# Side-chain chemistry of a nanobody interface with a Halorhodospira protein

A surface that mixes aliphatic and charged side chains poses a double problem: a binder must cover the nonpolar parts without stranding the charges away from water. Such a surface, formed by helices and adjoining loops, was the site addressed here on a TIGR03757 family integrating conjugative element protein from Halorhodospira. All structures were modelled, and every effect on binding came from calculation rather than experiment.

Target sequence: MMRRCLPPLLLITLAPLVAWADQRIEVFVADEKTETKARQAASSQAAIYRVDQVQQRLRALESQLPDDPDEALDQARRSLNEAEKQRLEEALRAVALAVGLGIDQVPAVVIDRAAVVYGTTDPGEARQYLREAKDVP

Starting nanobody (VHH) sequence: EVQLVESGGGLVQPGGSLRLSCAASGRTSGLDDVGWFRQAPGQEREFVALIRLKGGITDYSDSAKGRFTISRDNAKNTVYLQMNSLKPEDTGVYFCAAWGWDGGIRFYWGQGTQVTVSS

This is the structural model for those sequences.
């Protein structure tokens, strides 16, 4: 899905980190469909993050909780095995990374930690939008 | 609207300790997590620690593990970062952030508090 990207977010990223020979590409998505599009559009050099998996994992736990909220929270903690705890921690980290970069919408493409383009999963399209924004005064 | 105010920063010697506070006010009911980030001059802002408001699940960066502890006091609507065994590389501005999911990531930032670790 291509969306006309508004260039309001070029200024919220950390300039000037574009000195690398290899561009650092990070893509943030919120469902399997856009994740698949991002993987198809990106080379192996892009990191792709799902920011929706905390909610999915917590809903699975919540379906098994007792009625009392304090007991529910205690039981949720006791019910996590180590593998599920690691997956939840990874899911939480993906969201924290998006927050640290100022990403408030998805899909988003972050280039060299210097620019963010929303509404696309394709790094090539994101670069084109950035060039067009620089060429228009 | 959520407002976050950090406090507890200062100058401390290597090996010392500081306790940062993040006081939240406003419409906090939609928040899921609170986290601490830090930024030294010329560096990227980096994740330090987070706490899940429901259940208290925590996570830490590698540099924070074993030295820093994030905790909360729901009665005061405040999250703390206890920083022990401080090193010069821990120097920077520490920011509190709080976020939740509402079709996108809705987040709020504090203004930051300076931590300086120097002899």
């Amino acid at each position: 899905m291509m969306r006309r990207c508004l260039p309001p977010l070029l200024l919220i990223t950390l300039a000037p980190l574009v000195a690398w020979a290899d561009q650092r590409i990070e893509v943030f998505v919120a469902d399997e469909k856009t994740e698949t599009k991002a993987r198809q559009a990106a080379s192996s050099q892009a990191a792709i993050y799902r920011v929706d998996q905390v909610q999915q994992r917590l809903r699975a736990l919540e379906s098994q909780l007792p009625d009392d909220p304090d007991e529910a929270l205690d039981q949720a903690r006791r019910s996590l095995n180590e593998a599920e705890k690691q997956r939840l921690e990874e899911a939480l980290r993906a969201v924290a990374l998006a927050v640290g970069l100022g990403i408030d919408q998805v899909p988003a493409v972050v280039i060299d930690r210097a620019a963010v383009v929303y509404g696309t999963t394709d790094p090539g399209e994101a670069r084109q939008y950035l060039r067009e924004a620089k060429d228009v005064p | 609207e959520v407002q976050l105010v950090e406090s507890g920063g200062g100058l401390v010697q290597p090996g010392g300790s500081l306790r940062l506070s993040c006081a939240a006010s406003g419409r906090t009911s939609g928040l899921d997590d609170v986290g601490w980030f830090r930024q030294a001059p010329g560096q990227e802002r980096e994740f330090v620690a987070l706490i899940r408001l429901k259940g208290g699940i925590t996570d830490y960066s590698d540099s924070a593990k074993g030295r820093f502890t994030i905790s909360r006091d729901n009665a005061k609507n405040t999250v703390y970062l206890q920083m022990n065994s401080l090193k010069p590389e821990d120097t920077g501005v520490y920011f509190c952030a709080a976020w939740g999911w509402d079709g996108g990531i809705r987040f709020y930032w504090g203004q930051g508090t300076q931590v300086t670790v120097s002899s």

Numbering runs sequentially along each chain, without an antibody scheme. Target residues are labelled as such, and all others belong to the nanobody. Each variant was built on, and compared with, the running best, initially the starting design.

## CDR3 and its neighboring loops

The first variant combined Ala97Tyr and Trp101Ile in CDR3. Ala97 had grazed target Val99, while Trp101 had rested against target Ala30, Val51 and Gln55. Predicted binding was much weaker. No reliable pose emerged, so crowding by the tyrosine could not be distinguished from loss of the indole surface.

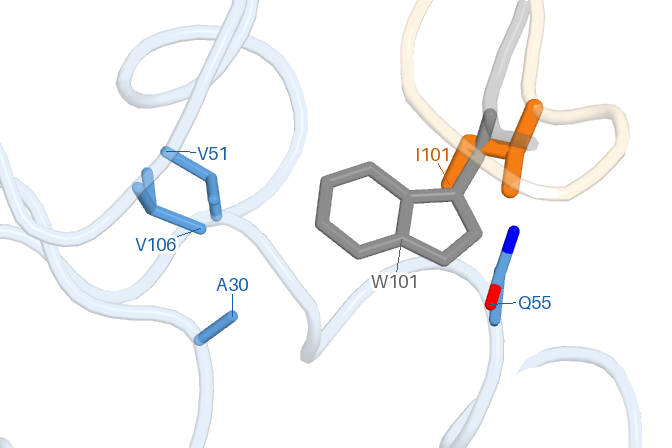
Trp101Ile, laid onto the earlier pose near target Ala30, Val51, Gln55 and Val106, with the old side chain gray, the new one orange and target residues blue. Only one of the repeated predictions is pictured each time, with dashes for its possible hydrogen bonds; some don't hold up in repeat predictions, and the text doesn't count them.

Thr58Ile in CDR2 was paired with Ile105Gly in CDR3. Thr58 had brushed target Glu89; Ile105 had contacted target Val51 and shared a backbone hydrogen bond with target Asp104. The pair was predicted to weaken binding. The pose shifted, Ile58 found no steady partner, and Gly105 only skimmed target Asp104 and Val106. Glycine may have loosened the loop, although its effect was not isolated.

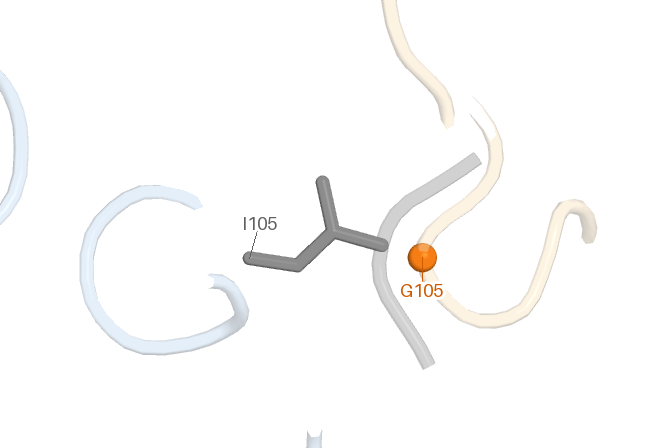
Ile105Gly, with the old binder laid onto the new pose and no target residue close enough to be drawn.

Asp33Asn in CDR1 and Gly104Ala in CDR3 altered residues that had only fleeting contact with target Leu92 and Asp104, respectively. This variant was predicted to bind far worse. Its placement was uncertain, leaving no contacts to explain the cost of such small changes.

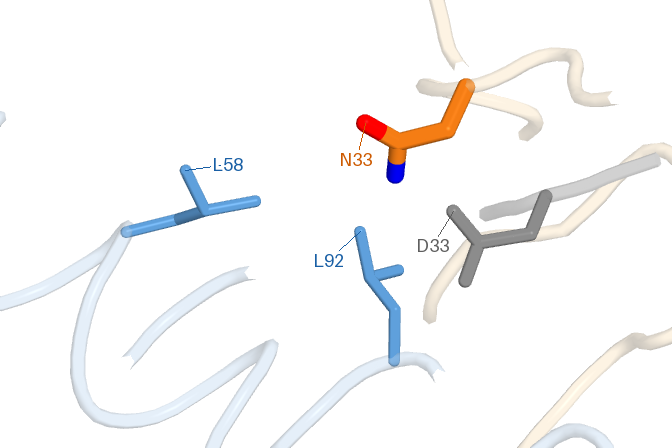
Asp33Asn beside target Leu58 and Leu92.

Leu50Pro and Arg52Pro in CDR2 came with Phe107Tyr in CDR3. Leu50 had leaned on target Leu92, Arg52 had grazed target Val54, Leu58 and Leu92, and Phe107 had covered target Val99, Gly102, Ile103 and Asp104. The mutations were predicted to destabilize the complex severely, and no dependable pose remained. Proline lacks a backbone NH, so two in close succession may have distorted CDR2.

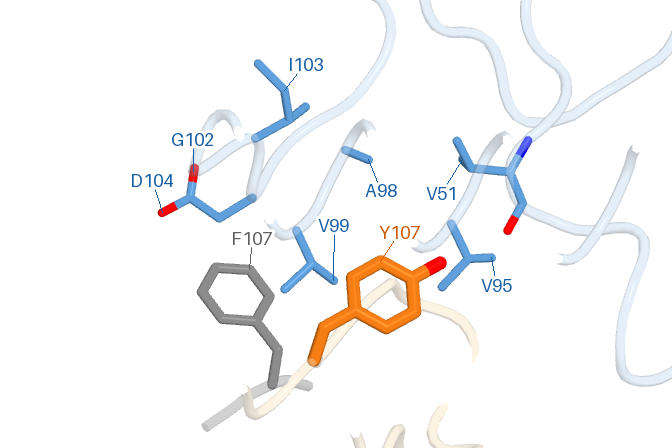
Phe107Tyr among target Val51, Val95, Ala98, Val99, Gly102, Ile103 and Asp104.

Phe107Pro alone replaced that same ring over target Val99 and the adjoining loop. Predicted binding was essentially unchanged, and the starting design remained the running best. Pro107 retained only target Val99, while Arg52 gained a salt bridge to target Glu62. Either the ring contributed little or the new charge pair offset its loss.

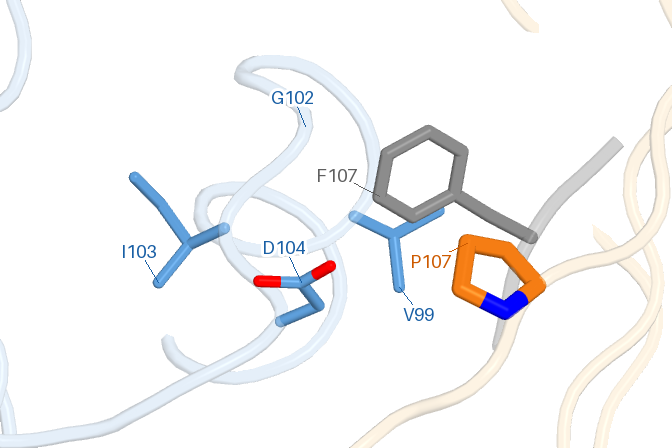
Phe107Pro near target Val99, Gly102, Ile103 and Asp104.

## CDR1 opposite target Leu92

Asp33Leu put an aliphatic side chain where the carboxylate had scarcely reached target Leu92. It was predicted to weaken binding greatly. No trustworthy pose was found, and the cause remained unclear; a nonpolar residue facing a nonpolar partner was evidently not enough.

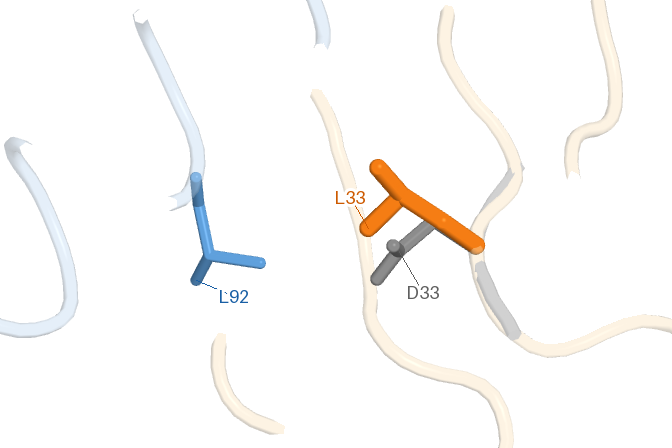
Asp33Leu, laid onto the earlier pose next to target Leu92.

Asp33Phe replaced the same lightly engaged aspartate with an aromatic ring. Predicted binding was stronger, and this variant became the running best. Phe33 settled against target Val54 and Leu92, Ile57 gained contacts with target Leu73 and Arg77, and Asp59 no longer pressed on the like-charged target Glu89. Given the leucine result, the ring's reach and flat shape probably mattered more than hydrophobicity alone.

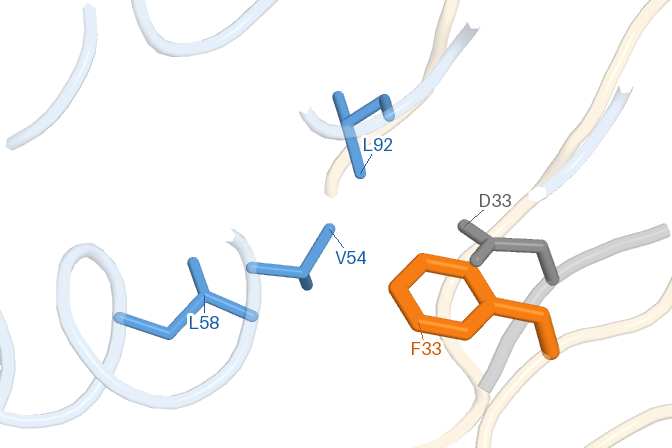
Asp33Phe with target Val54, Leu58 and Leu92.

## CDR2 and CDR3 along the target helices

On the Phe33 background, Ile105His changed the CDR3 residue lying against target Val51. The variant was predicted to bind much worse. His105 made only marginal contact with target Asp104, and Trp99 lost target Ala96. The polar imidazole apparently could not substitute for isoleucine in this largely nonpolar setting.

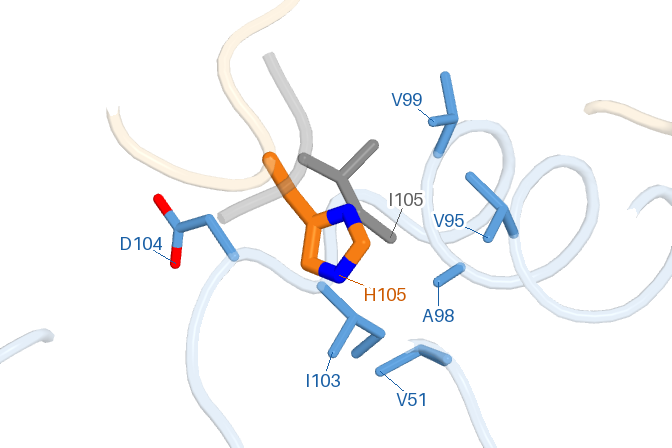
Ile105His among target Val51, Val95, Ala98, Val99, Ile103 and Asp104.

Gly55Arg in CDR2 was combined with Trp99Ile in CDR3. Gly55 had skirted target Asp70, Glu71, Leu73 and Asp74, whereas Trp99 had spanned target Val95, Ala96 and Val99. Predicted binding was far weaker, with no credible pose. Loss of the broad indole could have outweighed any attraction between arginine and the acidic patch, but the two were not separated.

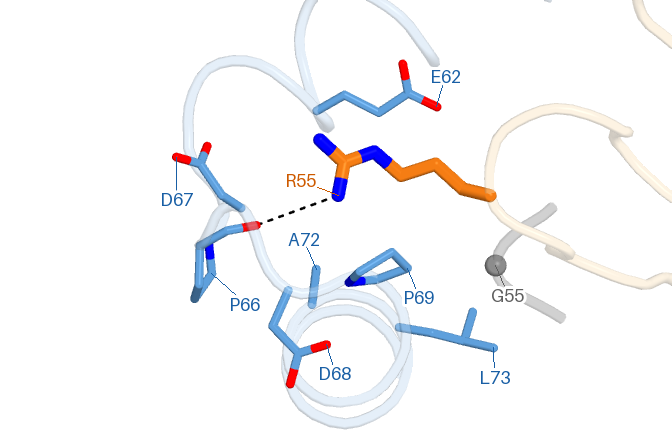
Gly55Arg near target Glu62, Asp67, Asp68 and Leu73.

Lys54Ser and Gly55Leu in CDR2 accompanied Trp101Leu. Lys54 had lain against target Asp68, Gly55 at the fringe of the acidic patch, and Trp101 against target Val51 and Gln55. The set was predicted to leave binding about the same and was not retained. Leu55 met target Glu62, which Ser54 only grazed, and Leu101 kept target Gln55. Phe33 lost target Val54 and Ile57 lost target Leu73 and Arg77, so gains and losses may have cancelled.

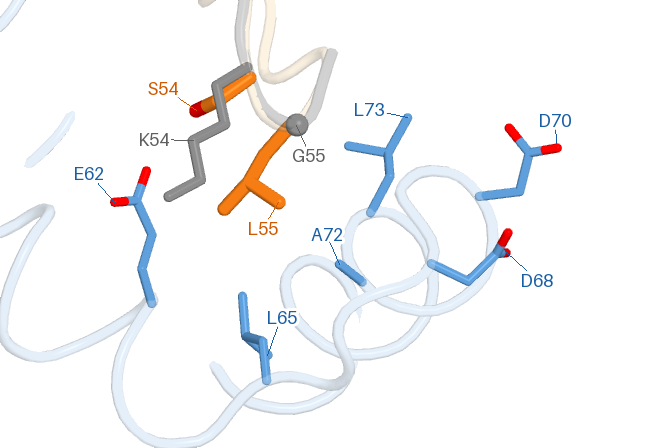
Gly55Leu and Lys54Ser near target Glu62, Leu65, Asp68 and Leu73.

Another variant carried Ile57Leu, Asp59Asn and Trp99Tyr. Ile57 had contacted target Leu73 and Arg77, Asp59 had formed a salt bridge to target Arg93 while close to target Glu89, and Trp99 had covered target Val95, Ala96 and Val99. These mutations were predicted to destabilize the complex substantially. In a shifted pose, Leu57 met target Leu58 and Arg77, Asn59 met target Leu92, and Tyr99 lay on target Val54 and Val95, hydrogen bonding to the backbone of target Val51. The new contacts apparently did not repay the lost ones, which included the salt bridges from Asp59 to target Arg93 and from Glu44 to target Arg24.

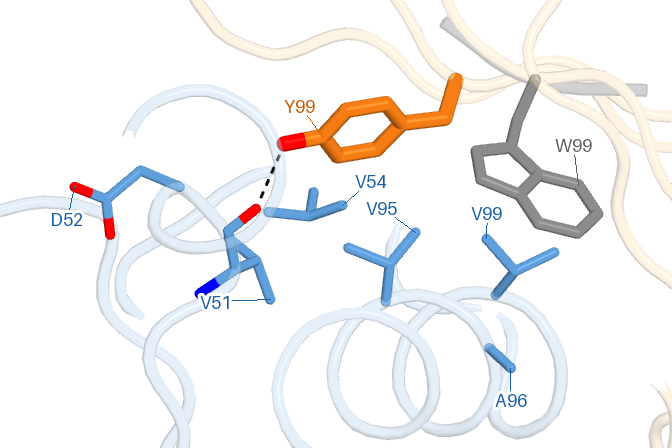
Trp99Tyr among target Val51, Val54, Val95, Ala96 and Val99.

Leu50Tyr and Arg52Val changed two CDR2 residues, the first resting on target Leu92 and the second on target Leu58, with a salt bridge to target Glu62. Predicted binding was much weaker, and the complex could not be placed with confidence. Tyrosine may have been too bulky, or valine too short and nonpolar to serve the glutamate.

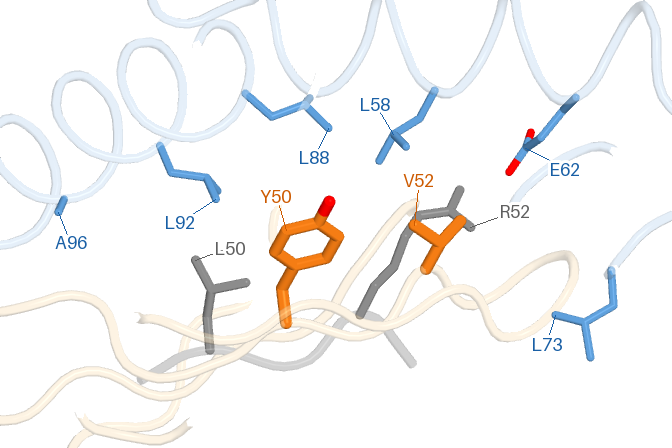
Arg52Val and Leu50Tyr near target Leu58, Glu62, Leu88 and Leu92.

Phe33Leu, Gly55Asn and Ile105Val touched all three CDRs. Phe33 had contacted target Val54 and Leu92, Gly55 had bordered the acidic patch, and Ile105 had contacted target Val51. The variant was predicted to bind far worse and gave no reliable pose. This agreed with the earlier result for leucine at position 33, though the other mutations could have contributed.

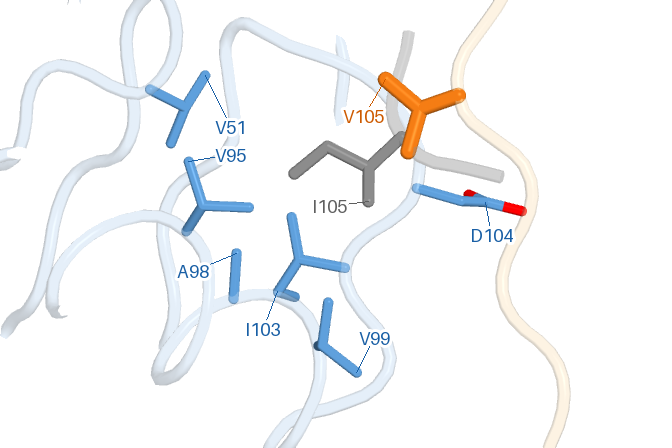
Ile105Val, laid onto the earlier pose near target Val51, Val95, Val99 and Ile103.

## The target's Glu62 helix and Asp104 loop

Arg52Tyr, Trp101Leu and Phe107His were introduced together. Arg52 had engaged target Leu58 and Glu62, Trp101 target Val51 and Gln55, and Phe107 target Val99, Gly102, Ile103 and Asp104. The combination was predicted to strengthen binding, and all three joined Phe33 in the running best. Tyr52 lay against target Leu58 and Leu73 and hydrogen bonded to target Glu62. Leu101 kept target Gln55, His107 kept the phenylalanine's partners except target Ile103, and Ile105 moved from target Val51 to target Asp104, Gln105 and Val106. Tyrosine plausibly suited a spot that offered both aliphatic surface and a carboxylate, but no single mutation could be credited.

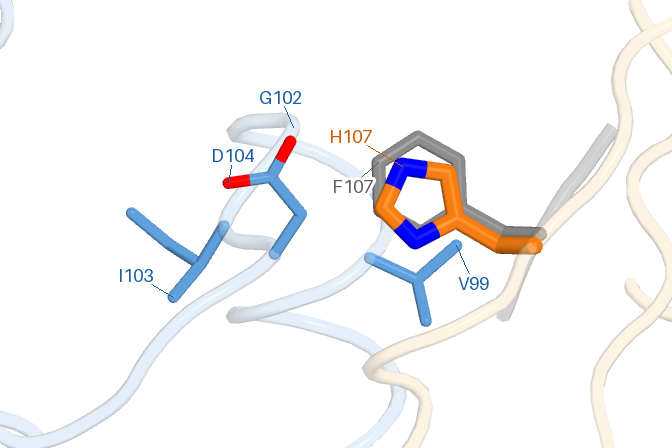
Phe107His beside target Val99, Gly102, Ile103 and Asp104.

Gly55Leu and Ile57Leu were then paired in CDR2, where Gly55 had grazed target Asp70, Leu73 and Asp74, and Ile57 had contacted target Leu73 and Arg77. The pair was predicted to stabilize the complex and was carried forward. Leu55 reached target Glu62 and Leu65, Leu57 kept target Leu73, and Lys54 formed a salt bridge to target Glu62. Tyr52 traded target Leu73 for closer contact with that glutamate, and Arg72 lost a salt bridge to target Asp70. Both leucines had appeared in discarded variants, so their value probably depended on the accompanying residues.

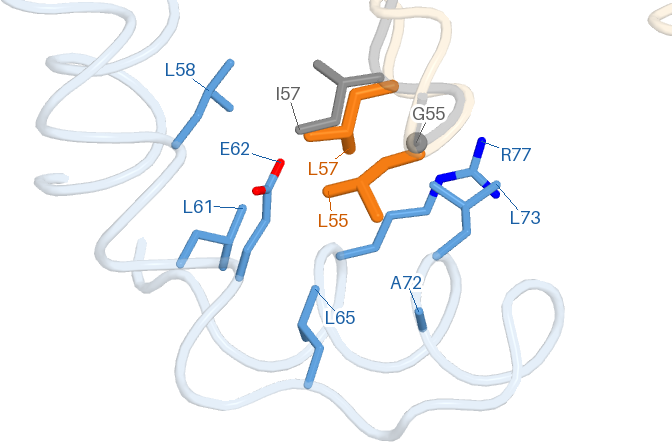
Ile57Leu and Gly55Leu near target Leu58, Glu62, Leu65, Leu73 and Arg77.

Tyr52His altered the residue that contacted target Leu58 and both contacted and hydrogen bonded to target Glu62. Predicted binding was weaker. His52 hardly reached either partner, Lys54 lost its salt bridge, and Leu55 lost target Leu65, despite a new hydrogen bond from His107 to the backbone of target Ile103. Histidine was probably too short to span this gap as tyrosine and arginine had.

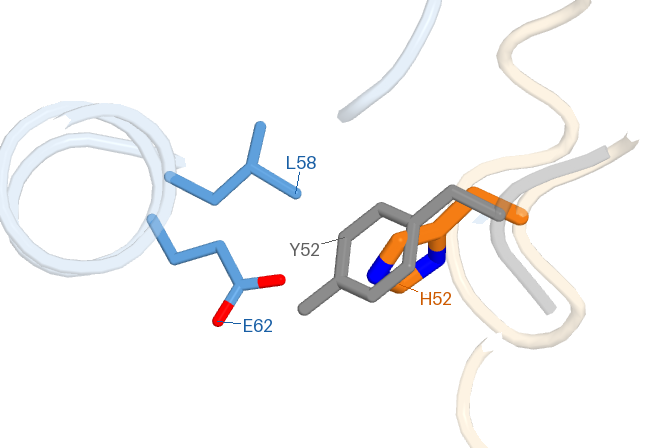
Tyr52His opposite target Leu58 and Glu62.

## The whole interface

The best design overall carried Asp33Phe, Arg52Tyr, Gly55Leu, Ile57Leu, Trp101Leu and Phe107His. It was predicted to bind far better than the starting design, with a confidently modelled interface.

Its sequence was: EVQLVESGGGLVQPGGSLRLSCAASGRTSGLDFVGWFRQAPGQEREFVALIYLKLGLTDYSDSAKGRFTISRDNAKNTVYLQMNSLKPEDTGVYFCAAWGLDGGIRHYWGQGTQVTVSS

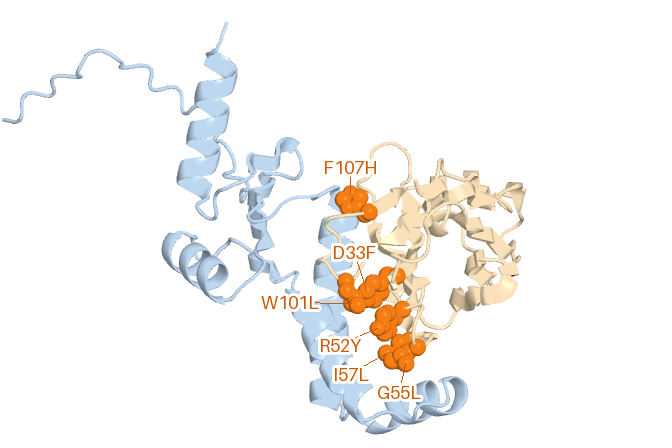
The final complex, with the target pale blue, the nanobody pale orange and side chains differing from the start as orange spheres.

The predictions favored broad nonpolar coverage of the target helices. Phe33 lay against target Val54, Leu58 and Leu92, Leu50 against target Leu92, and Trp99 against target Val95 and Val99. The unmutated framework residues Phe37, Phe47 and Trp109 together covered target Ala96, Val99 and Gly100. Around target Glu62, the favored arrangement was a long hydrogen-bond donor such as Tyr52, supported by Lys54, with Leu55 and Leu57 on target Leu65 and Leu73. Acidic Glu44 paired with target Arg24 and Arg113, and Asp59 with target Arg93. In CDR3, isoleucine was preferred at position 105, while position 107 tolerated proline or histidine and position 101 accepted leucine in combination.

The clearest substitutions to avoid, each isolated in the predictions, were leucine at position 33 and histidine at 52 or 105. Replacing Leu50 or Trp99, putting prolines into CDR2, or shrinking Ile105 also accompanied weaker predicted binding, but only alongside other mutations, so those warnings were less certain.